The target was the DUF5655 domain-containing protein from Taibaiella.

Target sequence: MQNNVTDTALIDAFKAGKSSHSLALFDHLLNICGSIGGTRLYPTKTMIGIGKGDKATVWITQIGKNFVHIVLPFSQAYTDNLCFQKIAQVPGQLQYNHHLRIFNNADLNEEIRHFLRLALDTTPASG

Starting binder sequence: MTKEELESEIYMEIDSKLFNILWNLADENEGLPISSKLYKELEKIFDKIVLSMYKKVVKEIEKQ

Co-folded model of the target and the binder:
């Protein structure tokens, strides 16, 4: 359930006490996701989801001291892409969580932007 | 929220938090590159801990 007052408090708590560098990375990531189109935030007590529909398909799980940690859940494992520091299957589900960290705006390169677009678009890549 | 969505979020949080610990260990120790045999051995240990913690949390939630 969405609650504008509760959502704002959750987002503020997630961002509280973080470095200006990491917050700028966070804002840059949100801007990139927003430019893909039609996105909204799904904050929780511990993470911030981003999605175009009824659910989040991009997750920001940590704002670290000099990085932002991103998780992309896909139905397949993209093991040929070195951009992912870890790929972990959710137990009992056809869901592979692809972990990556960005330390600078430049880390959000064409390869990462491709996967962000893939995660945010509900249309199959063939379209 | 579906049960699968809840379980996915629980797993994601535990995995990410423990992985952050392992990554900080590697970053603060120049002799522990991510490609090393030692790092990969530690990664396996952390994966087992993540799974164990996840299963306990999910089992407890199902009983409530």
């Amino acid at each position: 359930m969405q609650n504008n007052v509760t959502d704002t408090a959750l987002i503020d708590a997630f961002k509280a006490g973080k470095s200006s560098h990491s917050l700028a990375l966070f804002d840059h990531l949100l801007n990139i996701c927003g430019s893909i189109g039609g996105t909204r935030l799904y904050p929780t007590k511990t993470m911030i989801g981003i999605g175009k529909g009824d659910k989040a398909t991009v997750w920001i799980t940590q704002i670290g001291k000099n990085f932002v940690h991103i998780v992309l859940p896909f139905s397949q494992a993209y093991t040929d892409n070195l951009c992912f520091q870890k790929i972990a299957q959710v137990p009992g589900q056809l869901q592979y969580n692809h972990h990556l960290r960005i330390f600078n705006n430049a880390d959000l390169n064409e390869e990462i932007r491709h996967f962000l677009r893939l995660a945010l678009d509900t249309t199959p890549a063939s379209g | 929220m579906t049960k699968e969505e809840l379980e996915s979020e629980i797993y994601m949080e535990i995995d990410s938090k423990l992985f952050n610990i392992l990554w900080n260990l590697a970053d603060e120790n120049e002799g522990l590159p991510i490609s090393s045999k030692l790092y990969k051995e530690l990664e396996k240990i952390f994966d087992k801990i993540v799974l164990s913690m996840y299963k306990k949390v999910v089992k407890e939630i199902e009983k409530q």

All structures and binding outcomes described here were computed predictions, not laboratory measurements.

## Mutant 1: E13V+E43D+Y54A

On the binder's first helix, E13 lay against target T46 and hydrogen-bonded to it. On the second, E43 grazed target K86 and Y54 rested on target P91. Next to the starting design, E13V+E43D+Y54A was predicted to bind far worse. No reliable bound arrangement emerged. Losing a hydrogen bond and an aromatic contact together may have been too costly, and the starting design remained the incumbent, the best design so far.

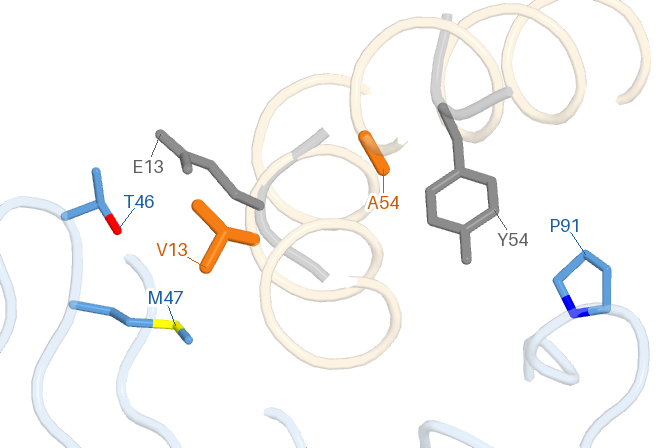
E13V and Y54A are shown near target T46, M47 and P91, with old side chains gray, new ones orange and target residues blue. Dashes in these pictures mark polar contacts in a single prediction; only those that persist from model to model count as bonds in the text.

## Mutant 2: E5N+E7D+E13R

Binder E5 and E7 only brushed target K55 and Q93, respectively, while E13 hydrogen-bonded to target T46. The mutant's predicted affinity decreased. N5 and D7 kept their glancing contacts, and R13 lay against T46 without the hydrogen bond. That loss was a plausible cause, although the changes were not tested separately.

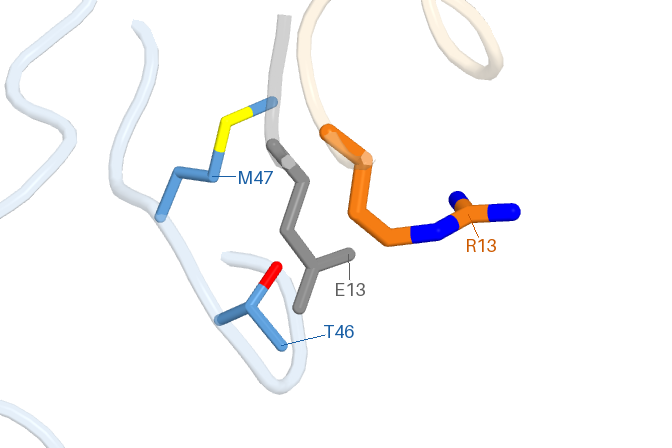
E13R is shown beside target T46 and M47.

## Mutant 3: D15R+S16K+L51Q

Binder D15 formed a salt bridge with target K86 and a hydrogen bond with H99. Binder S16 lightly touched target T61, H69, V71 and H99, and binder L51 rested on target P91. The computed effect on binding was strongly unfavorable. The mutant could not be placed with confidence. New positive charges near K86 may have been repelled, and glutamine probably suited the proline ring less than leucine did.

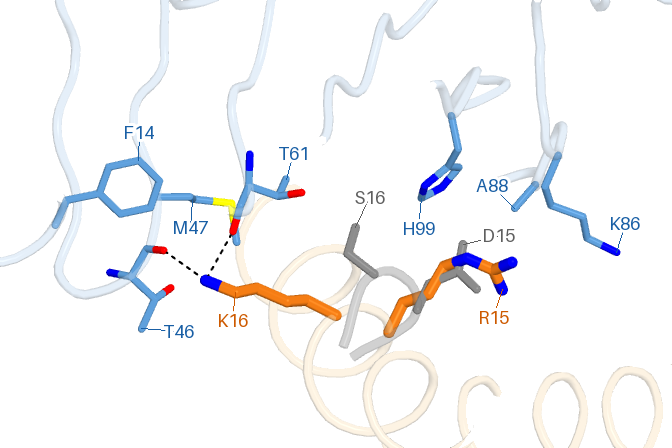
S16K and D15R are shown with target residues including T61, K86 and H99.

## Mutant 4: M12R+E13D+N20W

Binder M12 covered a largely nonpolar patch of target M47, W59, T61 and V71. E13 hydrogen-bonded to target T46, and N20 touched target Q62 while hydrogen-bonding to R101. The model suggested that these changes left affinity lower than before.

R12 lost T61, D13 touched T46 and M47 without a hydrogen bond, and W20 kept only Q62. A new salt bridge from binder E30 to target K65 apparently did not make up for the losses.

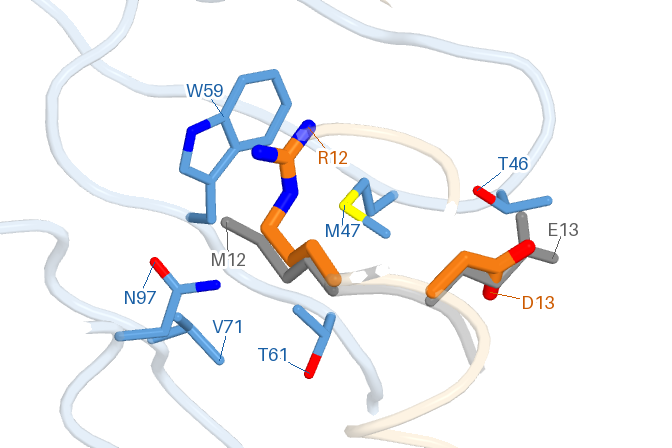
M12R and E13D are shown against target T46, M47, W59, T61 and V71.

## Mutant 5: M12L+N20E

Binder M12 again started on target M47, W59, T61 and V71, and binder N20 on target Q62 and R101. M12L+N20E left the binder's predicted hold tighter than the incumbent's, and both changes were carried forward.

L12 retained M47, W59 and V71, and E20 retained Q62. Binder Y11 gained target Q89, and binder K17 met target T46 and hydrogen-bonded to its backbone, while binder W23 lost target Q85. The less flexible leucine may have seated the helix better. Glutamate may also have suited the positive charge of R101, although no salt bridge appeared.

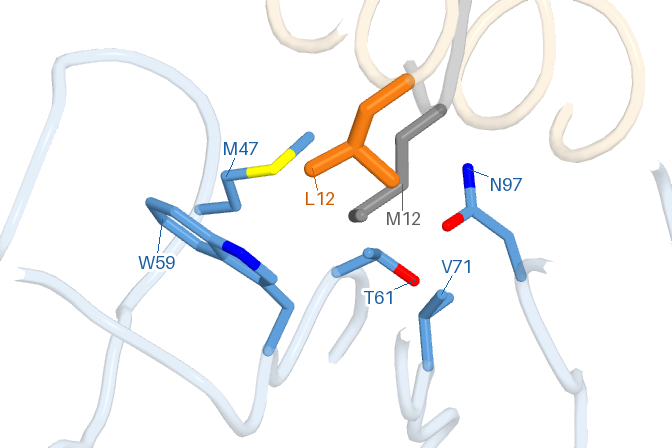
M12L is shown among target M47, W59, T61 and V71.

## Mutant 6: W23S+E28D+Y54T

Binder W23 now spread across target H69, K86, H99 and R101. Y54 rested on target P91, and E28 had no lasting partner. Compared with the incumbent, this mutant was predicted to bind worse.

S23 scarcely reached R101, and neither D28 nor T54 engaged the target. Binder F19 picked up target H69, Q85 and H99, but binder K17 and N24 lost hydrogen bonds. Small polar side chains probably could not replace the surface that the aromatic rings had covered.

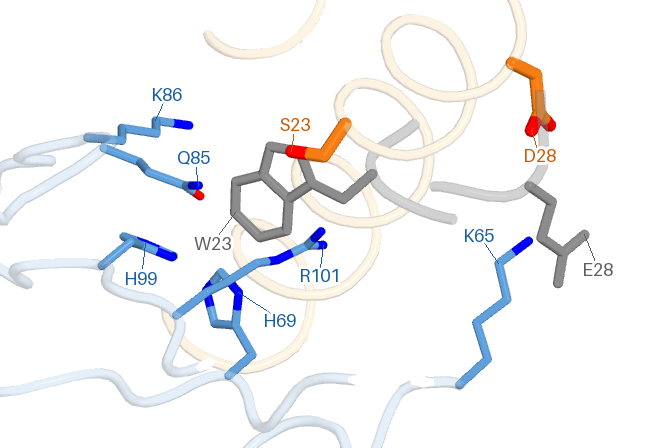
W23S and E28D are shown with target K65, H69, K86, H99 and R101.

## Mutant 7: E5D+L12I+S16Y

Binder E5 formed a salt bridge with target K55, L12 sat on target M47, W59 and V71, and S16 lay against target T61. The mutant's modelled affinity fell.

D5 kept the bridge, I12 added target N97, and Y16 reached target T61, Q62, H69 and H99, with hydrogen bonds to Q62 and R101. However, the binder shifted: its Y11 left target A88 and Q89, and its K17 lost the bond to target T46. The bulky tyrosine may have won local contacts at the expense of the overall fit.

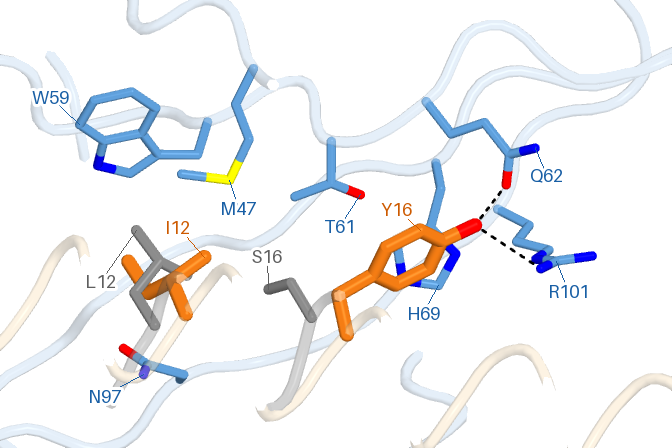
L12I and S16Y are shown with target M47, W59, T61, Q62, H69 and R101.

## Mutant 8: L12M+W23Y+N24F

Binder L12 occupied the nonpolar patch, W23 spanned target H69, K86, H99 and R101, and N24 hydrogen-bonded to target Q62. The predicted effect was unfavorable for binding. M12 touched target W59 and V71 but missed M47, Y23 held only R101 and a hydrogen bond to target Q85, and F24 found no steady partner. Thinner contact at any of these positions could have explained the decline.

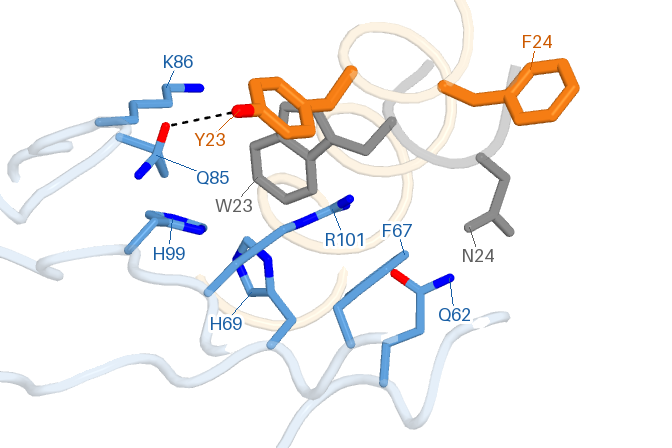
W23Y and N24F are shown near target Q62, H69, Q85, H99 and R101.

## Mutant 9: Y11L+L12F+E28Y

Binder Y11 lay along target A88, Q89, V90 and P91, L12 sat on target M47, W59 and V71, and E28 made no steady contact. The model put affinity far lower than before. It gave no trustworthy complex to inspect, but leucine may have covered too little of Y11's site, and rigid phenylalanine may have crowded L12's.

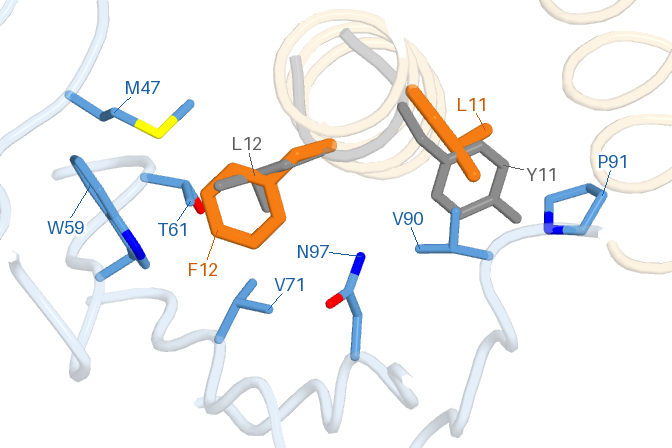
L12F and Y11L are shown with target M47, W59, V71, V90 and P91.

## Mutant 10: E7D+D15S+F19L

Binder E7 grazed target V90 and Q93, D15 bonded to target K86 and H99, and F19 leaned on K86. E7D+D15S+F19L left the predicted hold about as it was, and the incumbent stayed.

D7 brushed only Q93 and S15 had no steady partner, but L19 touched both K86 and H99, and binder E43 formed a salt bridge with K86. Such compensation may explain why D15 was dispensable here.

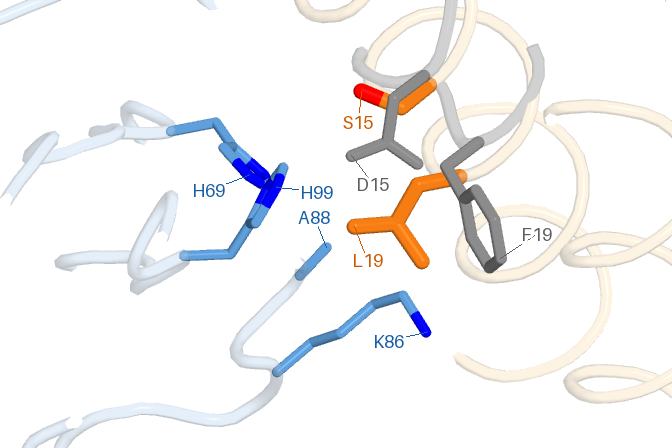
F19L and D15S are shown beside target H69, K86, A88 and H99.

## Mutant 11: E7D+S8A+E30P

Binder E7 skimmed target V90 and Q93, S8 hydrogen-bonded to target Q95, and E30, in the binder's loop, had no lasting contact. Next to the incumbent, this mutant was predicted to bind better, and it became the new incumbent.

A8 settled on V90, D7 grazed Q93, and P30 stayed free of the target. Some contacts lapsed, including the hydrogen bond from binder N24 to target Q62. Alanine favors helices and suits a valine neighbor, while proline may have stiffened the loop, so the gain could not be assigned to one change.

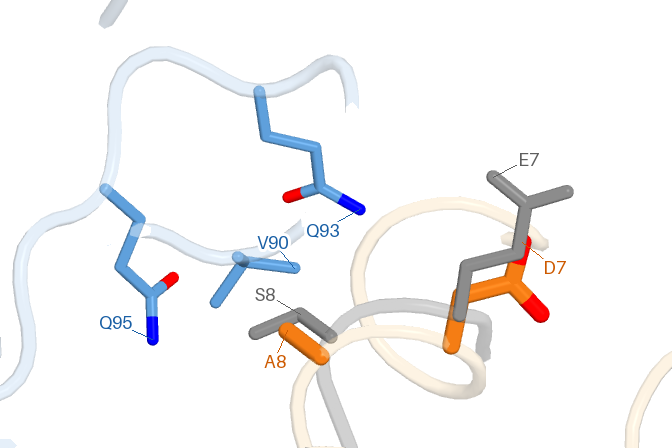
S8A and E7D are shown near target V90, Q93 and Q95.

## Mutant 12: E4D+F19L+E28N

Binder E4 shared a backbone hydrogen bond with target Q93, F19 touched target K86, and E28 now formed a salt bridge with target K65. The mutant's computed affinity decreased.

D4 kept its bond and L19 added target H99, which binder W23 lost. N28 gave up K65, though binder D27 paired with target R101. The missing K65 bridge or W23's reduced coverage may have outweighed the gains.

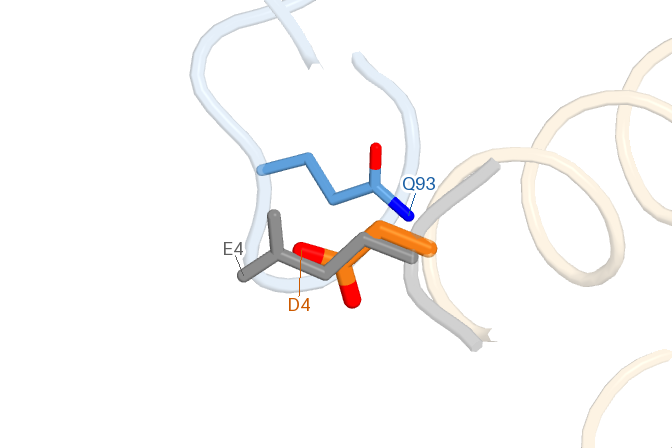
E4D is shown beside target Q93.

## Mutant 13: L12R+E28D

Binder L12 contacted target M47, W59 and V71, and E28 paired with target K65. The predicted effect on binding was roughly neutral, and neither change was kept.

R12 retained M47 and W59, D28 preserved the salt bridge, and binder D27 gained one with target R101. Arginine's hydrocarbon stem probably stood in for part of the leucine.

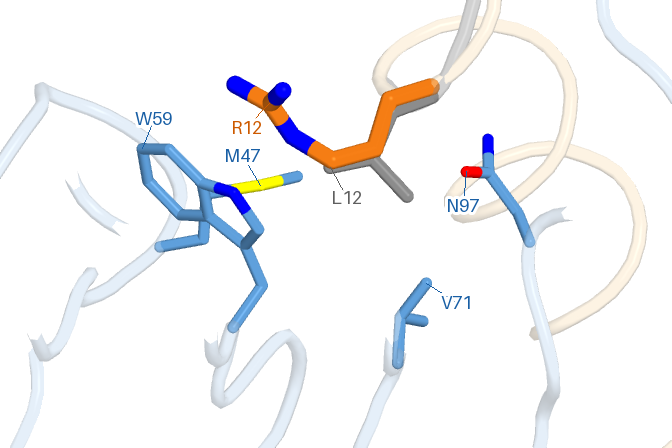
L12R is shown against target M47, W59, V71 and N97.

## Mutant 14: E13D+D15S+F19L

Binder E13 hydrogen-bonded to target T46, D15 paired with target K86, and F19 rested on the same lysine. The model suggested higher affinity than before, and all three changes passed into the incumbent.

D13 kept the T46 bond and touched target M47, S15 grazed target H99, and L19 contacted K86 and H99. Binder E20 also met target H69 and hydrogen-bonded to it. D15S+F19L had been part of a neutral mutant earlier, which hinted that the shorter acid at position 13 helped, but the backgrounds differed.

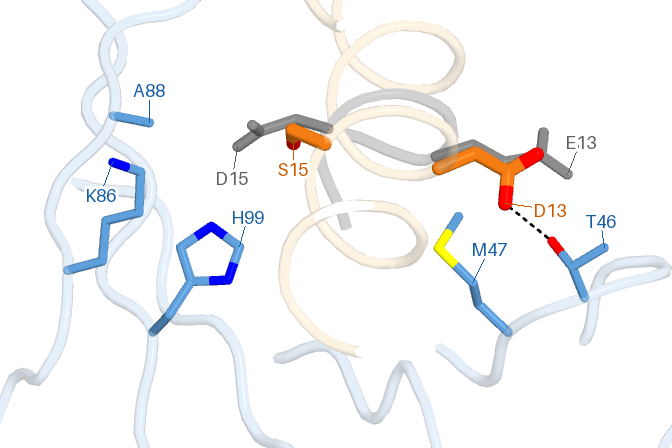
E13D and D15S are shown with target T46, M47, K86 and H99.

## Mutant 15: E9I+I10V+I61L

Binder E9 lay against target W59, while I10 and I61 had no steady contact with the target. E9I+I10V+I61L left the predicted hold looser than the incumbent's.

I9 still touched W59, but binder E20 traded target H69 for a hydrogen bond to target Q62, and binder Y11 lost target Q89. Altered packing within the binder may have disturbed these more distant contacts.

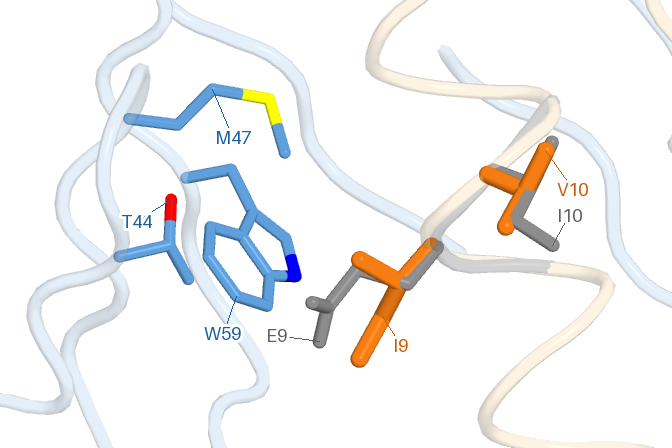
E9I and I10V are shown near target T44, M47 and W59.

## Mutant 16: E9I+L42I

Binder E9 rested on target W59, and L42, on the second helix, had no lasting target partner. Against the incumbent, this mutant was expected to bind worse. I9 kept W59, and binder E20 and Y11 again lost target H69 and Q89, respectively. The repeated decline cast suspicion on E9I, although it was never tested alone.

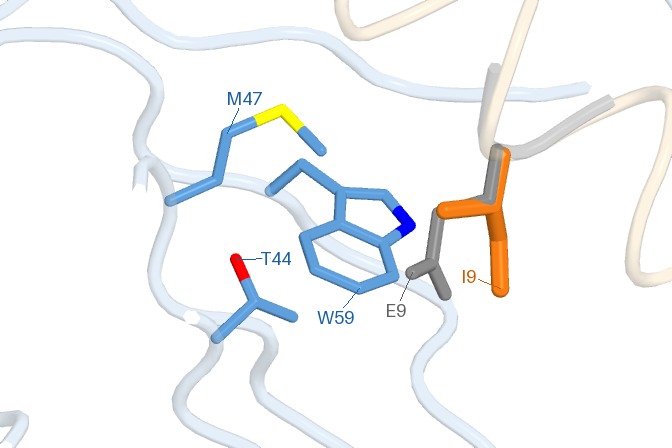
E9I is shown with target T44, M47 and W59.

## Mutant 17: S36T+L42I+K56A

None of binder S36, in the loop, or L42 and K56, on the second helix, steadily touched the target. The mutant's predicted affinity dropped sharply. The new residues also stayed clear of the interface, and binder E20 and Y11 changed partners as in mutant 16. The contacts did not explain so large a loss, though a disturbed binder fold was one possibility.

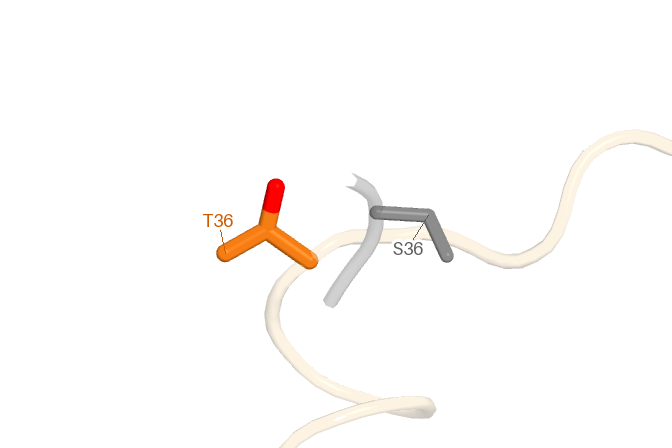
S36T is shown with no target residue close enough to be drawn.

## The final design

Mutant 14 was the best overall, carrying E7D+S8A+M12L+E13D+D15S+F19L+N20E+E30P. It was predicted to bind far better than the starting design, and its interface was modelled with confidence.

Final sequence: MTKEELDAEIYLDISSKLLEILWNLADENPGLPISSKLYKELEKIFDKIVLSMYKKVVKEIEKQ

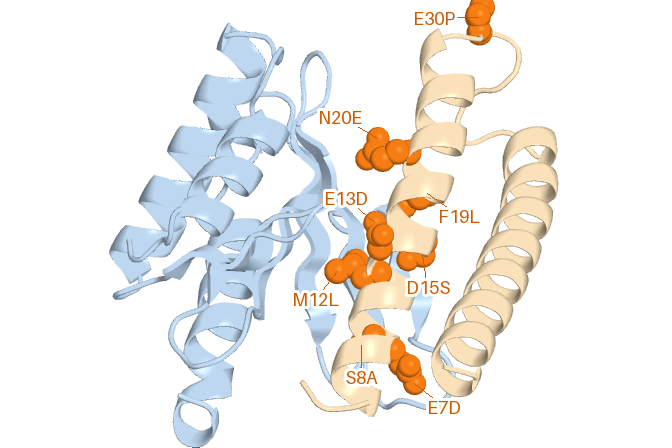
The final complex is shown with the target pale blue, the binder pale orange and side chains that differ from the start as orange spheres.

## What the target favored

The predictions favored an interface carried by the binder's first helix. Small A8 met target V90, aromatic Y11 covered target Q89 to P91, and L12 sat on target M47, W59, T61 and V71, where arginine also appeared tolerable. Binder L19 lay on target K86 and H99, and the broad ring of W23 covered target H69, Q85, H99 and R101.

Acidic binder residues supplied polar contacts: D13 to target T46, E20 to target H69, and D27 to target R101. The second helix offered E43 and D47 to target K86, apparently allowing serine at position 15, and laid L51 and Y54 on target P91.

The predictions disfavored mutants that shrank the binder's aromatics at 11, 23 or 54, removed the acid at 9 or 13, put bulk or positive charge at 15 or 16, or placed phenylalanine at 12. Changes away from the interface could also be costly. Each of these cautions rested on changes made in combination.